A minibinder for Sphingomonas Cas5

The starting design is a 64-residue minibinder that lays two helices across strands and loops of the CRISPR-associated protein Cas5 from Sphingomonas. All structures and binding effects described here are computed, not measured.

Target sequence: MLGRRVQFRLLVSGALACFPRPEFSDALVSYDIITPIAALGLIERIHWKPAIRWRIRMIHLLAPVRTIDLVGPRGVMRALEAPCWALDIGFELTLRAGPRDSIDAHESMFLRKARRLDPESGYLGLLELPATLKLVSVHTSLDSAFDGPAQLDLGWLPFERVPKDPRRFRYFRAQAVDGVVTLPRQGEGVFS

Starting design: SIYKQRKFYIELLKAYIPNPEEIINRLADIIENRFKSIGASPEFMKELKRQIQEVKEEHKRQNQ

The predicted pose of the binder on its target:
């Protein structure tokens, strides 16, 4: 509850995305939305220091969850077609923060880089699937393309790595309520 | 740059030639709509469509 302040809103889109589920060995089958781990990778590419820790607060679904089955260079793939999300994000200072590390200073550093983003500012899972990132106001009206029930079960999504075993993940049950997925607090997930 | 993106997406479309025609057409539409949405010039779009058409013709030869 406290510490869930949204500092920035980032639009993330692409032509295709694929965030492979680990239980498939002979195909690349995507999760239904961008995973929090992948989202953090995109954000940290914009700005990261040991003094700060980013958090994904919410993921807004701005396009229908649609898949497309392909035979590609890496074999059979179930990818997401024309995905579009908004990420509500914030950061907190860590124990590595020094005297020059303030919330305002790091907000300014992030904004300076985020306003100059190239259209190809990362990848949506696989390296051949470029991401488009665009900073918007946290007050921007988001017209959800979610045309389903008030609640949509997205299943178990990985949201953080186990600290002492980086090959294991903590999962949370992802549910979109009116097109919005709210992430749990750090450490609240279930180990895989 | 936008020109590197066009090259990248055309190469991606070529990599998916083994797929059925419906899939190639869906990918082509996705690619065109993306460049339209970012405001690519008419000249850029004309060349993009030409390159997409070349891939569709190659697909037809390989699958017909």

On the binder's first helix, Gln5, Phe8 and Tyr9 cover target Glu120, Glu128, Pro130 and Ala15, while binder Tyr16 lies against target Leu70 to Gly72 and Met77. On the second helix, Arg26 forms a salt bridge with target Glu81, and binder Leu27, Ile30 and Arg34 meet the target loop from Gly14 to Leu16. Each design mutates the reference, the best binder so far, beginning with this one.

The first design, F8N+I30K, replaces Phe8, which rests on target Glu128 and Pro130, and Ile30, which rests on target Ala15 and Glu81. Computed binding goes down sharply, and no reliable pose emerges. Losing nonpolar packing is a likely cause, but neither mutation can be singled out.

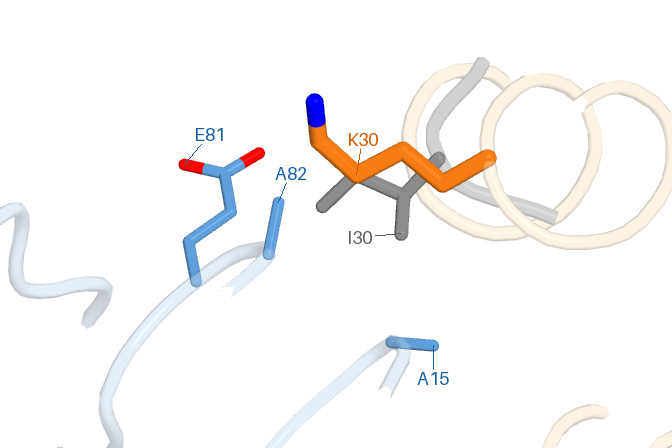
I30K is shown with the old side chain gray, the new one orange, and target Ala15, Glu81 and Ala82 blue. Dashes in these pictures mark polar contacts in a single prediction; the text follows the consensus of the predictions, so the two can differ.

R34Y changes the second-helix arginine that lies on target Gly14 and Ala15 and hydrogen bonds to Thr132. Computed binding goes up greatly, and this design becomes the reference. Tyrosine keeps those contacts, while binder Gln5 gains target Pro130 and binder Leu27 loses target Ile68. A rigid ring may cover this loop of small residues better than a flexible arginine.

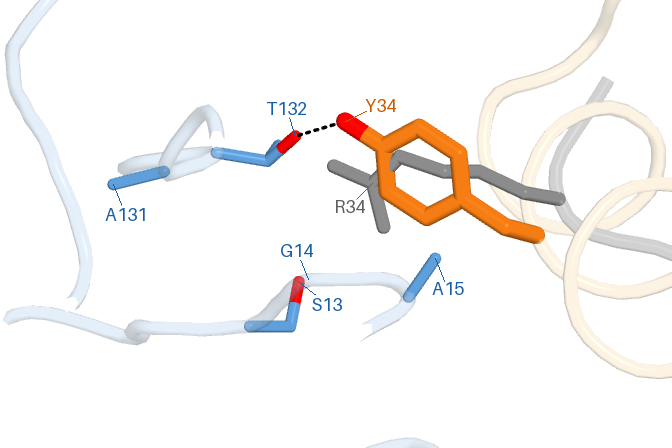
R34Y is shown with target Ser13, Gly14, Ala15, Ala131 and Thr132.

In the reference, binder Arg26 pairs with target Glu81, leans on Ile68 and hydrogen bonds to the Thr67 backbone. With R26Y, computed binding goes down steeply. Tyrosine still touches Ile68 and hydrogen bonds to Glu81, which suggests that a neutral donor cannot make up for the salt bridge and backbone bond.

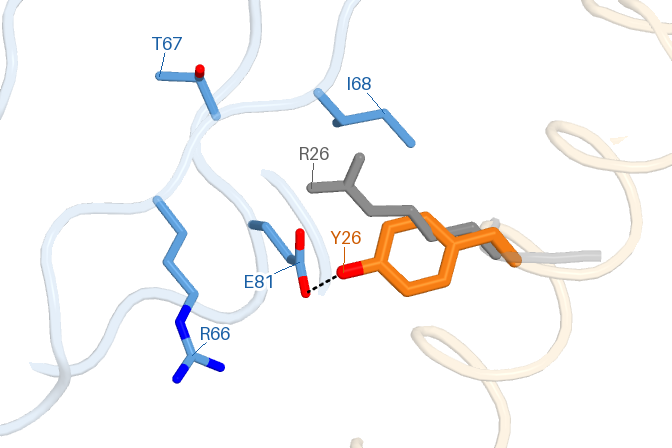
R26Y appears beside target Arg66, Thr67, Ile68 and Glu81.

I30H puts histidine where isoleucine meets target Ala15 and Glu81. Computed binding goes down. Histidine hydrogen bonds to Glu81 and touches target Ala82 but leaves Ala15. Although binder Ile23 and Tyr34 add packing elsewhere, the lost nonpolar fit seems to matter more.

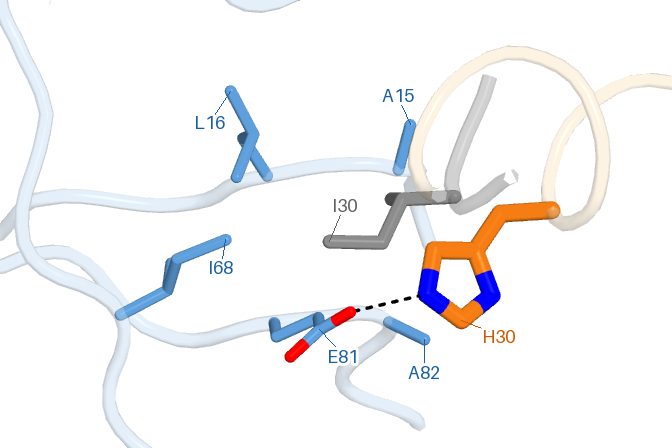
I30H is drawn among target Ala15, Leu16, Ile68, Glu81 and Ala82.

I38E alters a second-helix isoleucine that has no persistent contact with the target. Computed binding goes down, even though the glutamate forms a salt bridge with target Lys134. The contacts do not explain the decline.

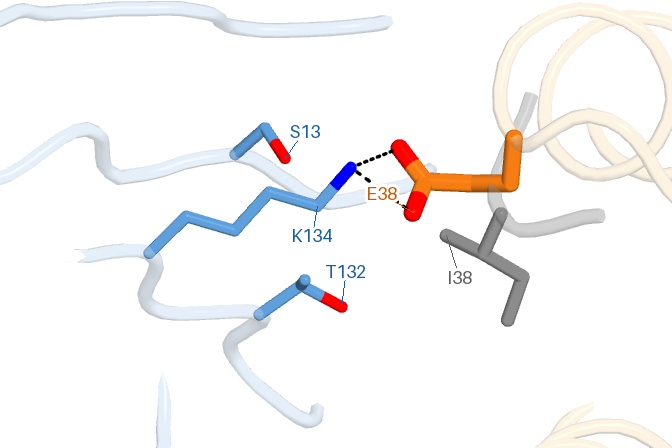
I38E is shown with target Ser13, Thr132 and Lys134.

Y16Q exchanges the first-helix tyrosine lying over target Leu70, Val71 and Gly72. Computed binding goes up, and the mutation joins R34Y in the reference. Glutamine stays against Leu70 and Val71 and hydrogen bonds to the Val71 backbone, a bond that binder Asn19 gives up. Its amide probably suits the exposed backbone of this strand. Elsewhere, binder Ile30 gains target Leu16, while binder Lys4 and Phe8 lose target Glu120 and Pro130, respectively.

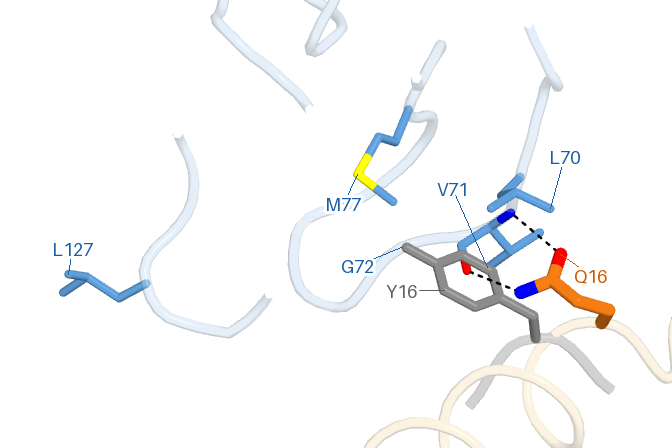
Y16Q appears with target Leu70, Val71, Gly72, Met77 and Leu127.

Binder Phe8 now sits against target Glu128 and Leu129, and F8R makes it an arginine. Computed binding goes down heavily, leaving the binder's placement uncertain. Despite the nearby glutamate, the site appears to prefer a nonpolar ring to a positive charge.

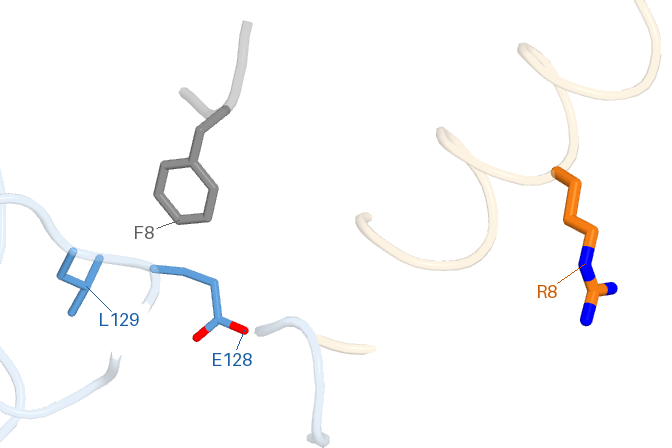
F8R is overlaid on the reference pose beside target Glu128 and Leu129.

Q5R lengthens a first-helix side chain that touches target Pro130. Computed binding goes down markedly. Arginine keeps Pro130 and forms a salt bridge with target Glu120, but the backbone of binder Ser1 loses its hydrogen bond to that glutamate. Binder Gln16 also loses its packing on target Val71, and binder Arg26 its bond to target Thr67. The new ion pair may come at the expense of the wider fit.

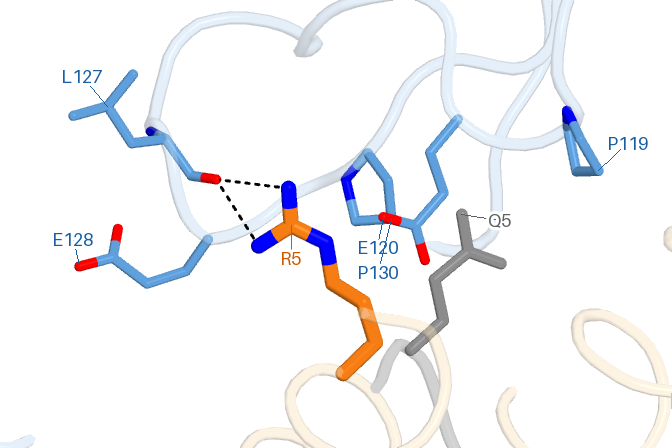
Q5R is drawn with target Pro119, Glu120, Leu127, Glu128 and Pro130.

I30F introduces a ring where isoleucine contacts target Ala15, Leu16 and Glu81. Computed binding goes down by a wide margin. Phenylalanine retains only Glu81, so the site probably needs a compact shape as well as nonpolar character.

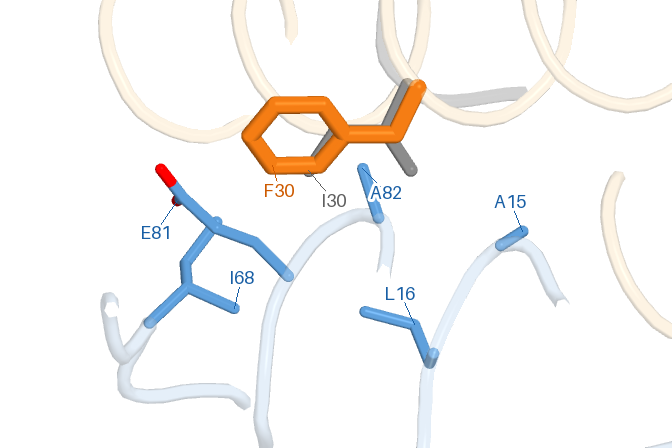
I30F is shown among target Ala15, Leu16, Ile68, Glu81 and Ala82.

Ile23, on the binder's second helix, only grazes target Asp69 and Leu70. With I23Y, computed binding goes down sharply, and the complex has no dependable pose. There may be too little room for a bulky ring.

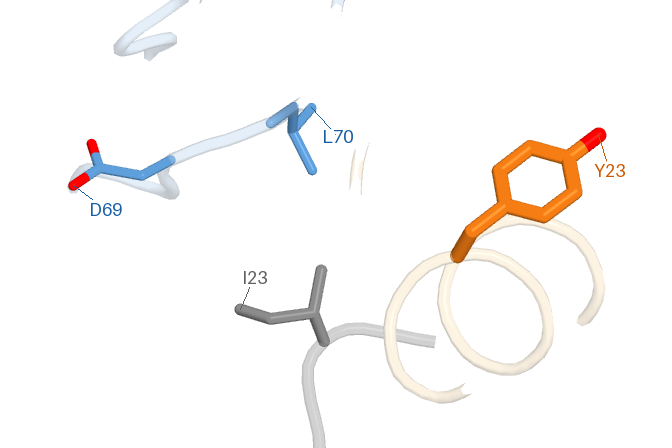
I23Y is overlaid on the reference pose near target Asp69 and Leu70.

F8P+I30M changes both the phenylalanine on target Glu128 and Leu129 and the isoleucine on target Ala15, Leu16 and Glu81. Computed binding goes down severely, with no trustworthy arrangement to inspect. Proline could disturb the first helix and methionine could fit less snugly, but their effects cannot be separated.

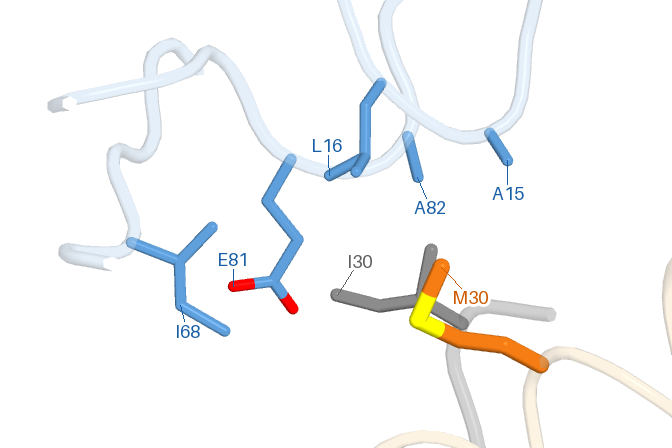
I30M is overlaid on the reference pose with target Ala15, Leu16, Ile68, Glu81 and Ala82.

Y9F+I23T removes the hydroxyl from the tyrosine on target Ala15 and Pro130 and shortens the isoleucine that skims target Asp69 and Leu70. Computed binding goes up, and both mutations pass into the reference. The contacts stay the same and offer no explanation. Phenylalanine may suit its nonpolar neighbours, or threonine the edge of the interface, but neither is tested alone.

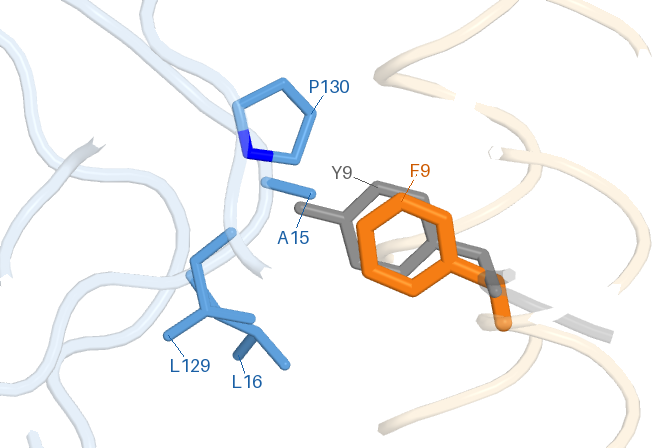
Y9F appears with target Ala15, Leu16, Leu129 and Pro130.

L12S+R26N replaces the first-helix leucine against target Met77 and the arginine engaging target Thr67, Ile68 and Glu81. Computed binding goes down steeply, and the binder cannot be placed with confidence. The shorter, neutral side chains plausibly forfeit both packing and charge pairing, though each mutation's share is unknown.

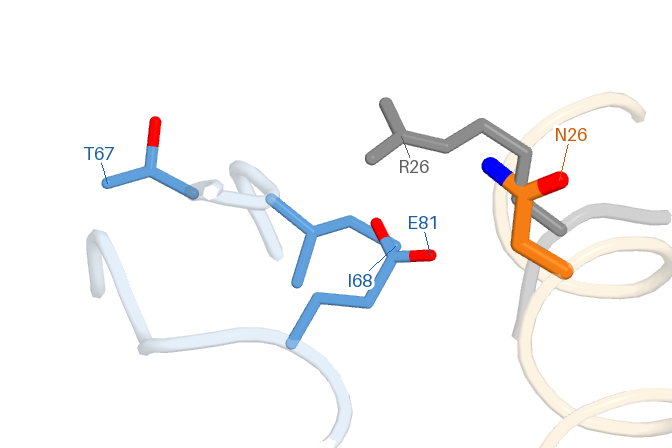
R26N is overlaid on the reference pose beside target Thr67, Ile68 and Glu81.

A15L enlarges the binder's own Ala15, a first-helix residue touching target Val71. Computed binding holds about level, so the reference keeps alanine. Leucine also reaches target Gly72 and Pro73, but covering that loop apparently adds little.

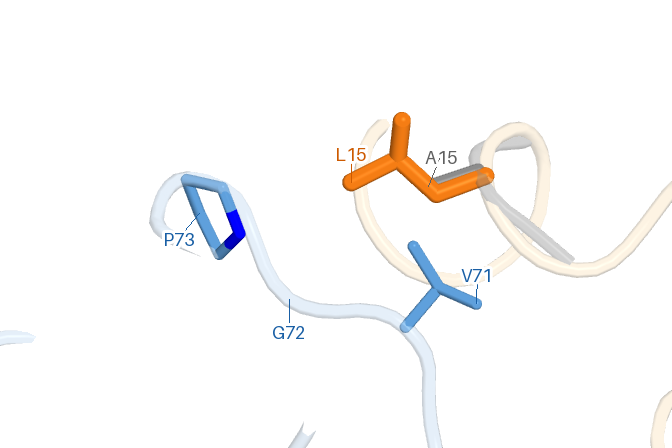
A15L is shown with target Val71, Gly72 and Pro73.

R26L puts a nonpolar side chain in place of the arginine that bonds to target Thr67 and Glu81 and rests on Ile68. Computed binding goes down greatly. Leucine keeps only Ile68 and the binder shifts, with its Phe8, Ala15 and Leu27 losing target Glu128, Val71 and Leu70, respectively. The arginine's polar bonds seem to help position both helices.

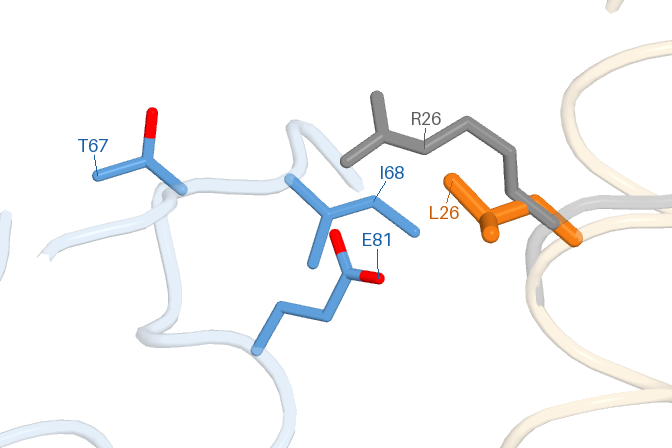
R26L is drawn with target Thr67, Ile68 and Glu81.

R26Y, now made in the current reference, removes the same arginine from target Thr67, Ile68 and Glu81. Computed binding goes down. Tyrosine lies against Ile68 and Glu81 and hydrogen bonds to the latter. Binder Tyr34 gains a bond to target Thr132, but binder Leu27 loses target Leu70, and binder Ile30 loses target Leu16 and Glu81. The missing salt bridge and backbone bond are again a likely cause.

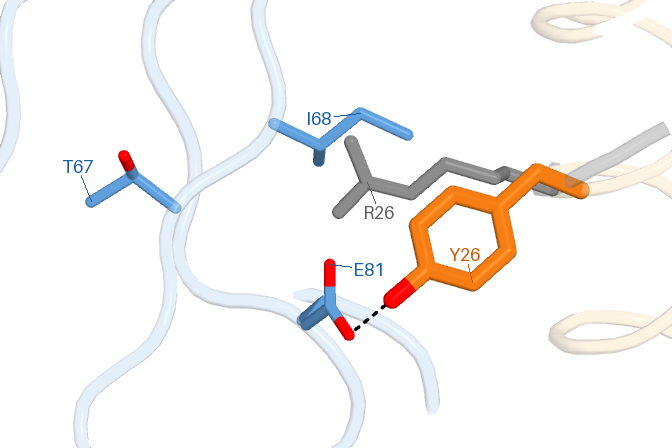
R26Y appears beside target Thr67, Ile68 and Glu81.

The best design overall is Y9F+Y16Q+I23T+R34Y. Its computed binding is far above that of the start, and its interface is predicted with confidence.

Final design: SIYKQRKFFIELLKAQIPNPEETINRLADIIENYFKSIGASPEFMKELKRQIQEVKEEHKRQNQ

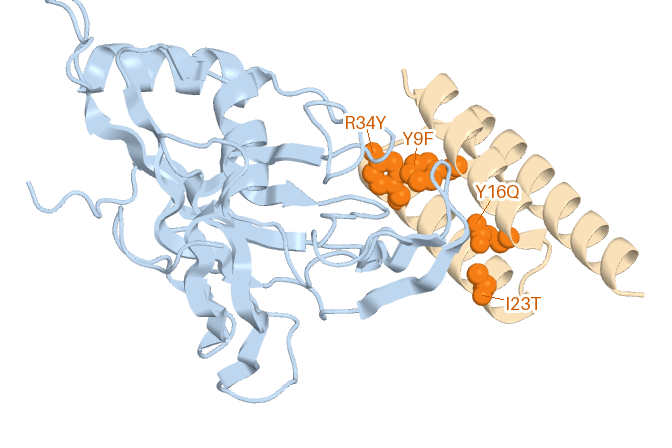
The final complex is shown with the target pale blue, the binder pale orange, and side chains that differ from the start as orange spheres.

Against this target, the predictions favor a second helix with arginine at position 26 to engage target Glu81 and the Thr67 backbone, a compact isoleucine at 30 against target Ala15 and Leu16, and tyrosine at 34 over target Gly14 and Ala15. On the first helix, they favor phenylalanine at 8 beside target Glu128 and Leu129, and glutamine at 16 to bond with the target Val71 backbone. Binder Phe9 and Thr23 are supported only as a pair. Binder Leu12 and Leu27 provide nonpolar contact with target Met77 and Leu70, though neither is varied alone.

The predictions disfavor neutral replacements at binder position 26, rings at 23 or 30, arginine at 5 or 8, and glutamate at 38. An added salt bridge or a broader contact does not by itself raise computed binding, so the safer course is to preserve the existing charge pair and close nonpolar fit.